Student: The starting design is a nanobody against the ferredoxin subunit of a non-heme iron oxygenase from Anaerolineae.

The target's sequence is: MAKQFVTFCNVDEIAPGQREVFDLDRLSVLVLNVEGQFFAVENMCSHEEYELAEGEVMGCCTLECPKHGATFDMRSGEALTAPAYQPIQVFRTRVVDGELQVELDI

The nanobody's sequence is: QVQLQESGGGLVQAGGSLRLSCKASGIILSLYITTWYRQAPGKERELVALINPKGQPLTVDSVKGRFTISRDNVQNTVYLEMNNLKPEDTAVYYCNAYNRRTKDDYWGQGTQVTVSS

Predicted starting complex, target first:
């Protein structure tokens, strides 16, 4: 299927510093609001099958896996530190008419 | 015994409305991701809408503003309200209940929706 933007929620439902997990049938997406900027990432560490939902955000854009401390760039999905060497999937976000939308290939 | 029973399909003219129901027995739908898929003849099955345990809905762009998914936990039923139907919505609609942790994956038998021009 082609990629398309899908409305996940109203932007006010995820305040700055907050996050939310959106479980889809075959994909879990973690959405984070970091000081007014939205990031959407696959809610699964690439090193081990462990959810990223409780991971620490470091600086503007780095997400740490809570199990083994692997870190990822939330903009690109790139694995930044061991033990992860594979990227995680990241998704484009946008705000249209007060709606937070995430680009999915569904 | 787990069963998902779809109902509410039928023949309708373009611009019309239908409400599909997916009633479950043997499981509690609020513990599952409940998804409506559809499959037209000769096409791949495609996701239309889902509602997760938290009650968050998601609909694909092609039906946004026309279709609404909801769940009634008392009736253990998920609904797909389909408005402003178009001939391209013609398909067999399937209900799926999936739990990502247990890998339980249940399907209904489908209900036909036919939209005439």
């Amino acid at each position: 299927m082609a990629k398309q933007f899908v409305t996940f929620c109203n932007v006010d439902e995820i305040a700055p510093g907050q996050r939310e997990v959106f479980d889809l049938d075959r994909l879990s997406v973690l959405v984070l609001n970091v000081e007014g900027q939205f990031f959407a990432v696959e809610n699964m560490c690439s090193h081990e099958e462990y959810e990223l939902a409780e991971g620490e955000v470091m600086g503007c854009c780095t997400l740490e896996c809570p199990k083994h401390g692997a870190t990822f760039d939330m903009r690109s999905g790139e694995a930044l530190t061991a033990p992860a060497y594979q990227p995680i999937q990241v998704f484009r976000t946008r705000v249209v008419d007060g709606e937070l939308q995430v680009e999915l290939d569904i | 015994q787990v069963q998902l029973q779809e109902s509410g399909g039928g023949l309708v003219q373009a611009g019309g409305s239908l409400r599909l129901s997916c009633k479950a027995s043997g499981i509690i739908l609020s513990l599952y991701i409940t998804t409506w898929y559809r499959q037209a003849p000769g096409k791949e099955r495609e996701l239309v809408a889902l509602i997760n345990p938290k009650g968050q809905p998601l609909t694909v762009d092609s039906v946004k503003g026309r279709f609404t998914i909801s769940r009634d936990n008392v009736q253990n039923t998920v609904y797909l309200e389909m408005n402003n139907l178009k001939p391209e919505d013609t398909a067999v609609y399937y209900c799926n209940a999936y739990n990502r942790r247990t890998k339980d994956d249940y399907w209904g038998q489908g209900t036909q929706v036919t939209v005439s021009s």

How do they sit together?

Tutor: All structures and binding effects here are computed, not measured, and may be mistaken. Numbering is sequential along each chain, with no antibody scheme.

The binder's Ile33, in CDR1, lies against target Asp23, Leu24 and Asp25, where a strand runs into a loop. In CDR2, Leu50 touches target Leu24, and Leu58 covers target Val6, Phe8 and Leu24. Binder Lys54 and Gln56 both bond to target Glu20, with Lys54 also reaching the Val21 backbone and Gln56 resting on Phe22. From CDR3, Tyr98 leans on target Asp25 and Arg100 pairs with target Asp23. Framework Tyr37 hydrogen-bonds to target Asp25, and Lys64 forms a salt bridge with target Glu99.

Student: What happens with lysine in place of the binder's Gln56?

Tutor: The modelled interface deteriorates. Glutamine hydrogen-bonds to target Glu20 and lies against Phe22. Lysine might seem a natural partner for glutamate, but this variant has no reliable placement, so its contacts are unknown. Gln56 stays.

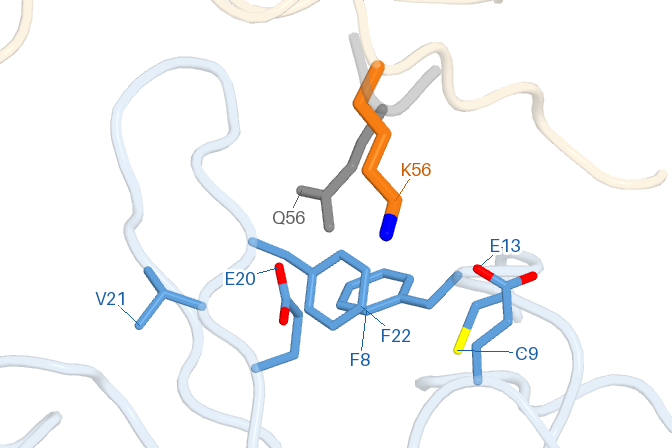
Lysine in place of Gln56 near target Glu20, Val21 and Phe22, with the old side chain gray, the new one orange and target residues blue. The close-ups each come from a single predicted structure, whose polar contacts are dashed; only those that persist from model to model count as bonds in the text.

Student: And histidine in place of Arg100, in CDR3?

Tutor: That is predicted to be harmless, though no gain. The salt bridge to target Asp23 and contact with Ser28 give way to a hydrogen bond with the Leu24 backbone and packing on Arg26. One polar arrangement seems to substitute for another. The starting design remains the best so far.

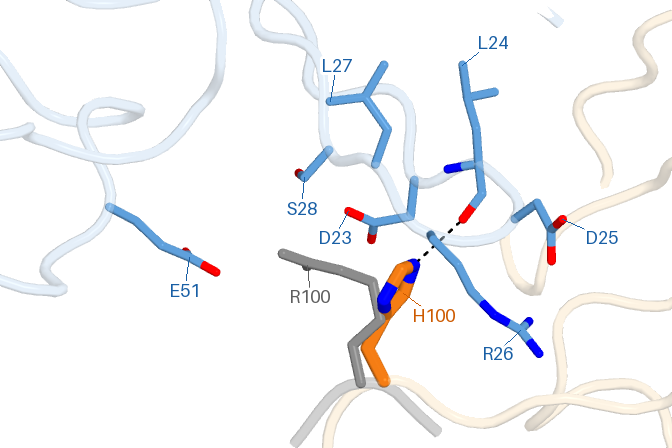
Histidine in place of Arg100, beside target Asp23, Leu24, Arg26 and Ser28.

Student: What about proline in place of Ile33, together with lysine in place of Arg100?

Tutor: The pair is predicted to destabilize the complex. Proline keeps target Leu24 and Asp25 but misses Asp23, while lysine lies against Asp25 and Arg26 without arginine's salt bridge. Both positions thus let go of Asp23, which may outweigh contacts gained elsewhere. Neither change can be blamed alone, and neither is kept.

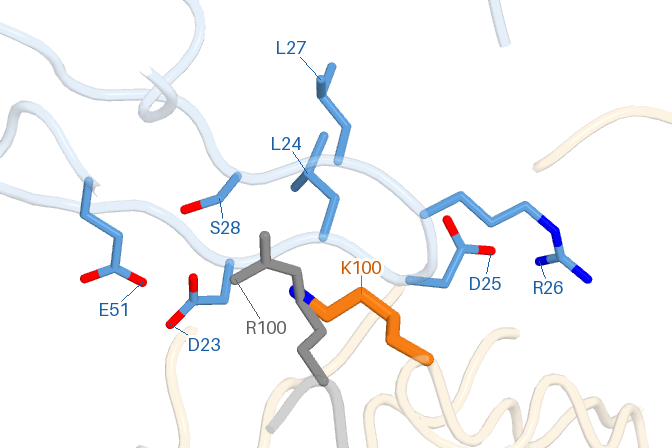
Lysine in place of Arg100, near target Asp23, Asp25 and Arg26.

Student: How does lysine in place of Pro57, in CDR2, fare?

Tutor: The modelled interface improves greatly. Proline has no persistent contact, and lysine only grazes target Thr7 and Phe8, while binder Val60 newly meets target Gln4. That hardly explains so large a gain. Possibly removing proline's ring frees the backbone to settle against the target. This becomes the best design so far.

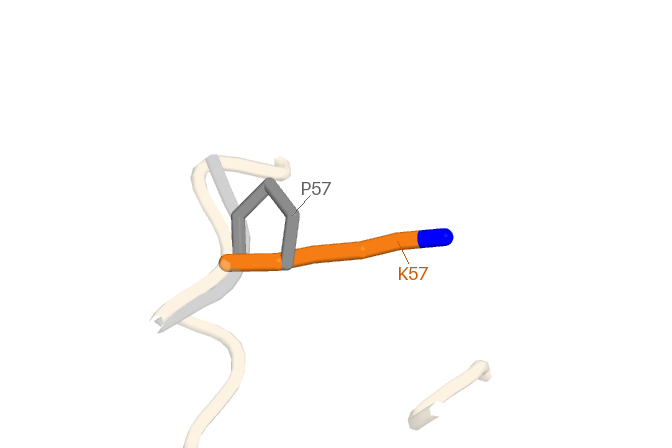
Lysine in place of Pro57, with no target residue near enough to draw.

Student: Building on that, what does valine in place of Thr34 do?

Tutor: The predicted binding is essentially unchanged. Neither side chain at this CDR1 position keeps contact with the target, and their shapes are similar, so the hydroxyl appears unimportant. Thr34 is retained.

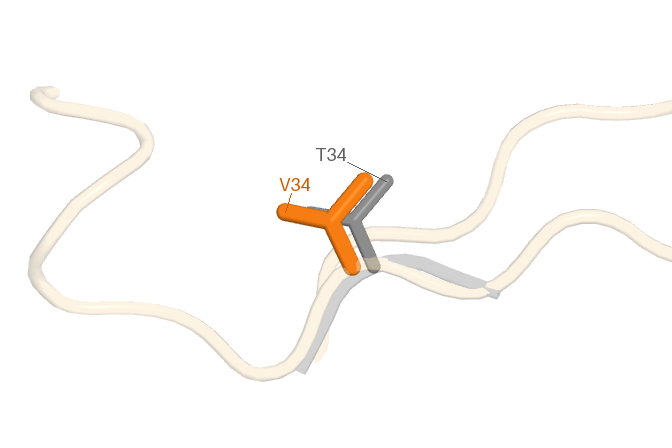
Valine in place of Thr34, with no target residue in drawing range.

Student: And aspartate in place of Leu31, also in CDR1?

Tutor: It is predicted to be harmless. Neither residue engages the target steadily, which probably lets the position accept a charge. Binder Val60 picks up target Ile106 without evident benefit, and the change is not carried forward.

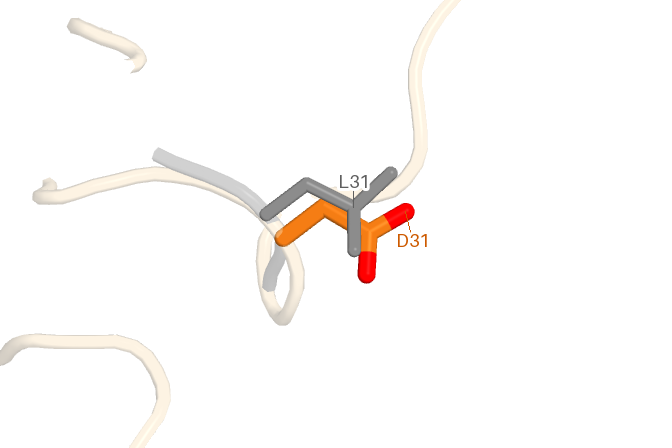
Aspartate in place of Leu31, without any target residue close enough to show.

Student: Suppose we have arginine in place of Leu50 and glutamine in place of Tyr98?

Tutor: The modelled interface deteriorates sharply. In the best design so far, Leu50 touches target Leu24 and Tyr98 lies against Asp25 and Arg26. The variant cannot be placed with confidence. Putting a charge against a hydrophobic residue could be costly, as could losing the aromatic ring, but the effects are inseparable. Both changes are dropped.

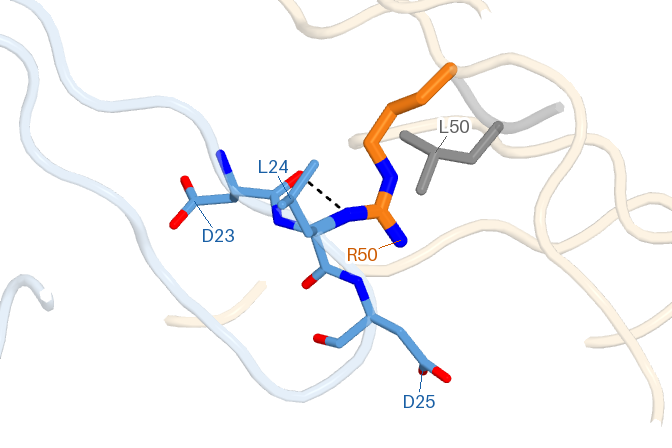
Arginine in place of Leu50, near target Asp23, Leu24 and Asp25.

Student: What about tyrosine in place of Leu50, on its own?

Tutor: That is predicted to be very harmful. Tyrosine still touches target Leu24 and adds Asp23, but binder Leu58 loses Leu24 and Arg100 loses target Ser28. The ring seems to make its own contacts at its neighbours' expense, so leucine stays.

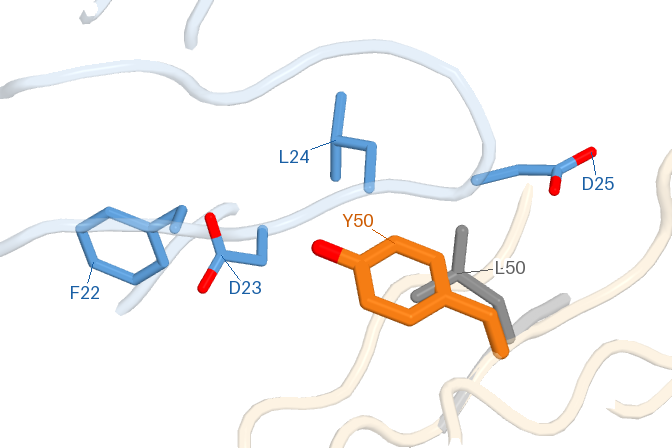
Tyrosine in place of Leu50, facing target Phe22, Asp23, Leu24 and Asp25.

Student: And tryptophan in place of Leu50?

Tutor: This is predicted to destabilize the complex, though less than tyrosine. Tryptophan meets target Leu24 as leucine does, and again Leu58 loses that contact. Size alone cannot explain the order, but both results suggest that a compact side chain lets positions 50 and 58 share Leu24. Leu50 is kept.

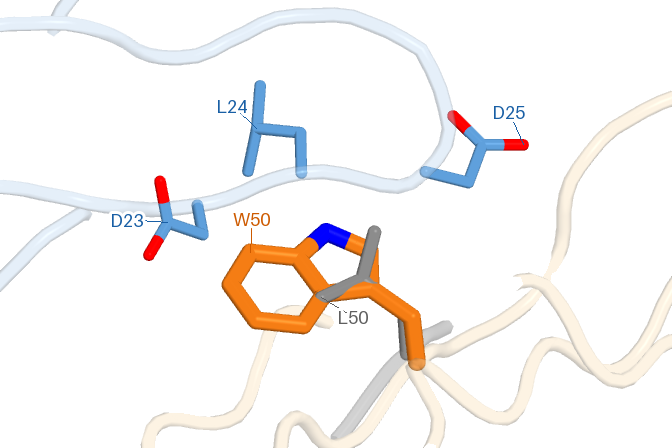
Tryptophan in place of Leu50, next to target Asp23, Leu24 and Asp25.

Student: How about tyrosine in place of Ile33?

Tutor: A large deterioration of the modelled interface follows. Isoleucine fits against target Asp23, Leu24 and Asp25, whereas the tyrosine variant finds no trustworthy binding position. The ring may be too bulky there, though no contacts are available to confirm it. Ile33 remains.

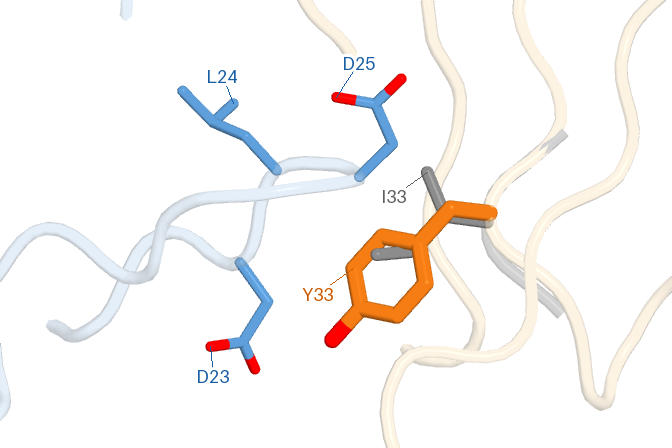
Tyrosine in place of Ile33, alongside target Asp23, Leu24 and Asp25.

Student: What comes of serine in place of Leu29, in CDR1, plus aspartate in place of Arg101, in CDR3?

Tutor: Together they are predicted to stabilize the complex. Neither position holds a target contact before or after, and the differences appear elsewhere. Binder Thr59 and Asp61 form backbone-to-backbone hydrogen bonds with target Thr7 and Phe5 respectively, and Leu47 meets target Ile106. Meanwhile Val60 and Asp61 release target Gln4, and Lys64 loses a hydrogen bond to Thr7.

Pairing along the target's strand could account for the gain, but how these distant changes encourage it, and which matters, is unclear. Both join Lys57 in the best design so far.

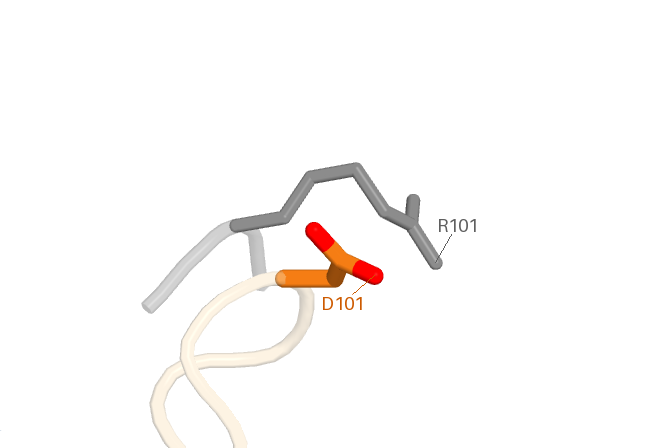
Aspartate in place of Arg101, with no target residue nearby to display.

Student: From there, what about threonine in place of Ile33 and valine in place of Lys57?

Tutor: The combination is predicted to be very harmful. Ile33 now rests on target Asp23 and Leu24, but threonine touches only Asp25. Valine skims target Thr7 and Phe8 just as lysine does. Charged partners also rearrange, with binder Lys54 gaining target Asp23 and Lys64 losing Asp97. Lost hydrophobic cover on Leu24 is a plausible cause, though valine may contribute. Neither change is adopted.

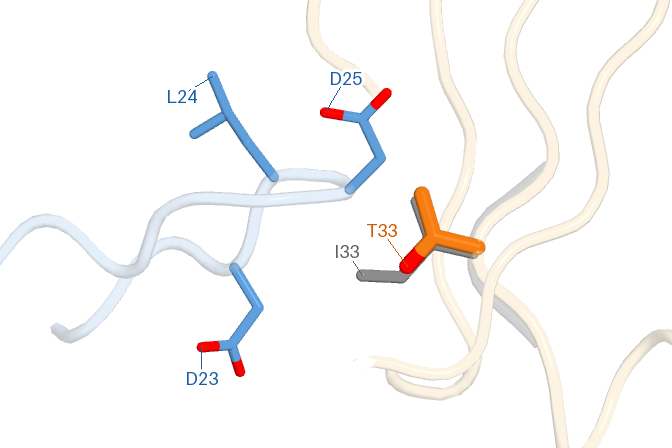
Threonine in place of Ile33, by target Asp23, Leu24 and Asp25.

Student: And arginine in place of Gln56, with methionine in place of Leu58?

Tutor: Here the modelled interface deteriorates. Gln56 now hydrogen-bonds to the backbone of target Val21. Arginine keeps the Phe22 contact but trades that bond for salt bridges with Glu13 and Glu20, while binder Lys54 loses its own bridge to Glu20. Methionine retains leucine's partners and adds Phe22. The positive side chains may be competing, but methionine's share is unknown. Both are set aside.

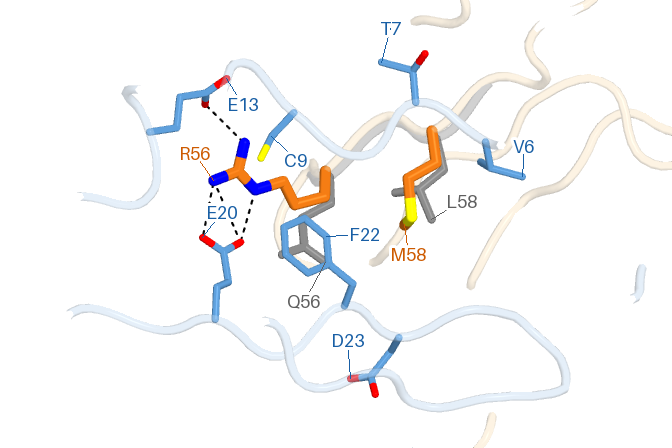
Arginine in place of Gln56 and methionine in place of Leu58, near target Val6, Glu13, Glu20 and Phe22.

Student: What if arginine in place of Gln56 comes with glutamate in place of Asp105, in CDR3?

Tutor: That is predicted to destabilize the complex severely. Glutamate preserves aspartate's salt bridge to target Arg26. Arginine again takes target Glu13 and Glu20, and Lys54 loses both Glu20 and the Val21 backbone. Binder Asn52 also loses its hydrogen bond to the target's Asp23 backbone. The recurrence suggests that arginine disrupts an existing network, although neither variant isolates it. The best design so far stands.

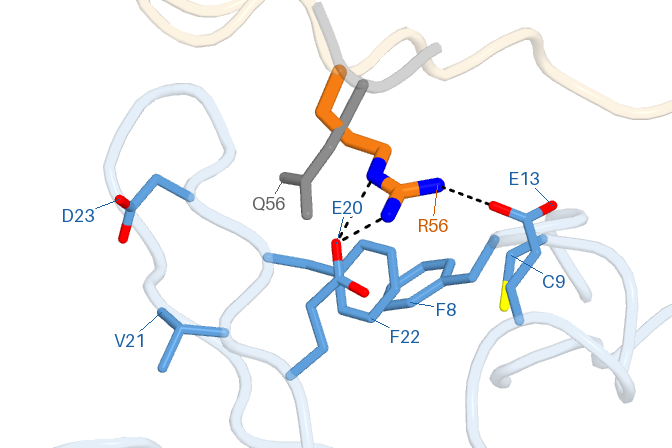
Arginine in place of Gln56, with target Glu13, Glu20, Val21 and Phe22.

Student: How does aspartate in place of Leu31 do in this newer design?

Tutor: Once more the modelled interface neither improves nor deteriorates appreciably. With no lasting target contact either way, the position seems tolerant in both backgrounds. Leucine stays.

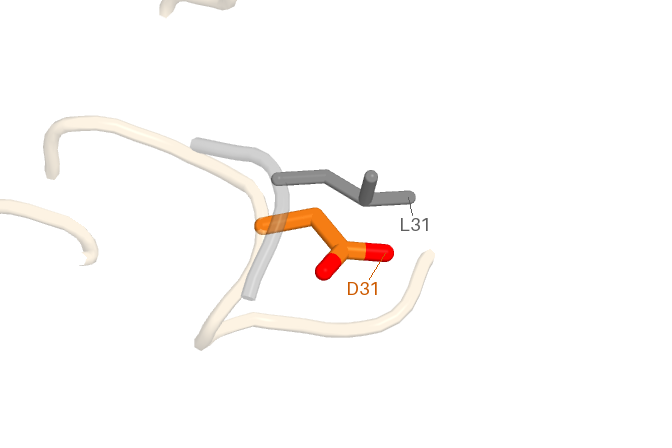
Aspartate in place of Leu31, again with no target residue within drawing distance.

Student: What about isoleucine in place of Gln56?

Tutor: It is predicted to be strongly harmful. Isoleucine lies against target Phe8 and Phe22 but cannot supply a side-chain hydrogen bond to Val21. The binder shifts, separating Leu58 from target Phe8, Leu47 from Ile106, and Thr59 from the Thr7 backbone. Given the lysine and arginine variants too, this position appears to prefer a neutral, polar side chain. Glutamine is retained.

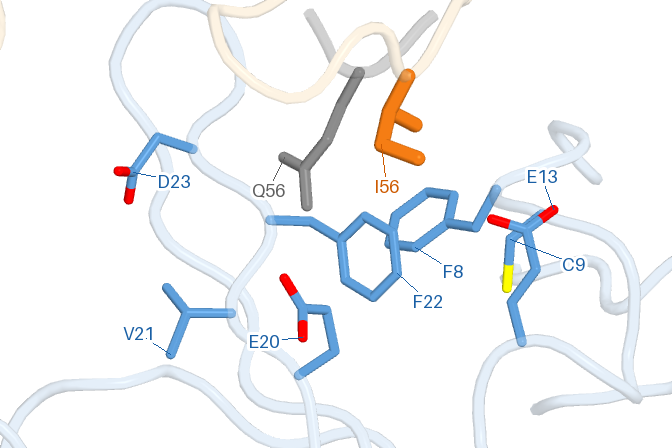
Isoleucine in place of Gln56, among target Phe8, Glu20, Val21 and Phe22.

Student: And tyrosine in place of Leu58?

Tutor: The modelled interface deteriorates badly. Leucine spans target Val6, Phe8 and Leu24, while the tyrosine variant has no dependable placement. A rigid ring with a hydroxyl may fit that hydrophobic patch poorly. The change is not kept.

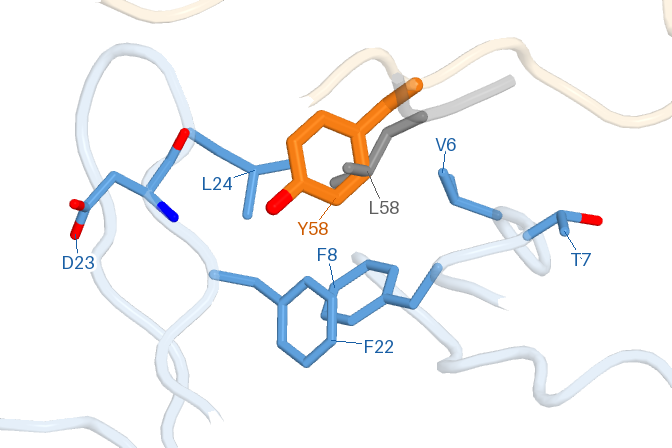
Tyrosine in place of Leu58, near target Val6, Phe8, Phe22 and Leu24.

Student: Which design comes out best overall?

Tutor: The one with serine in place of Leu29, lysine in place of Pro57 and aspartate in place of Arg101. Its interface is confidently modelled and predicted to be much better than the starting one.

Its sequence is: QVQLQESGGGLVQAGGSLRLSCKASGIISSLYITTWYRQAPGKERELVALINPKGQKLTVDSVKGRFTISRDNVQNTVYLEMNNLKPEDTAVYYCNAYNRDTKDDYWGQGTQVTVSS

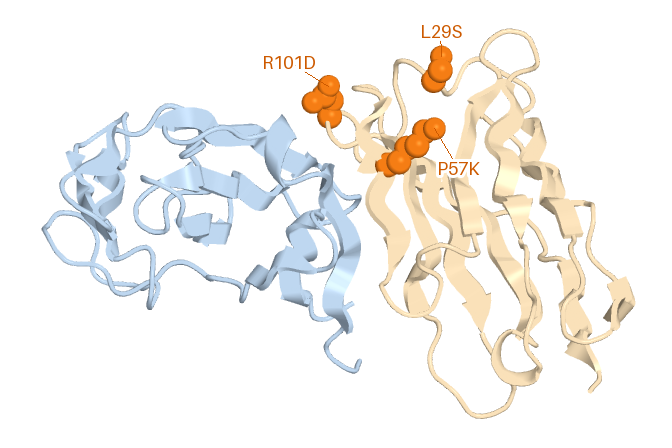
The final complex, with the target pale blue, the binder pale orange and side chains differing from the start as orange spheres.

Student: So what does this target want from a binder?

Tutor: The predictions favor medium-sized aliphatic side chains around target Leu24: Ile33, Leu50 and Leu58, the last also covering Val6 and Phe8. They favor neutral Gln56 against target Phe22 and the Val21 backbone, with Lys54 pairing with Glu20.

The best model also has backbone bonds from Thr59 and Asp61 to the target strand at Thr7 and Phe5. Complementary charges surround these, though their individual worth is untested: binder Asp61 with target Arg94, Lys64 with Asp97 and Glu99, and Asp105 with Arg26. Binder Tyr37 and Tyr98 meet target Asp25, while positions 31, 34 and 100 tolerate some variation.

Lysine is favored over proline at 57, and Ser29 and Asp101 as a pair, so positions with little direct contact deserve attention. The predictions argue against aromatic rings at 33, 50 and 58, against positive charge or isoleucine at 56, and against new contacts that displace a neighbour's.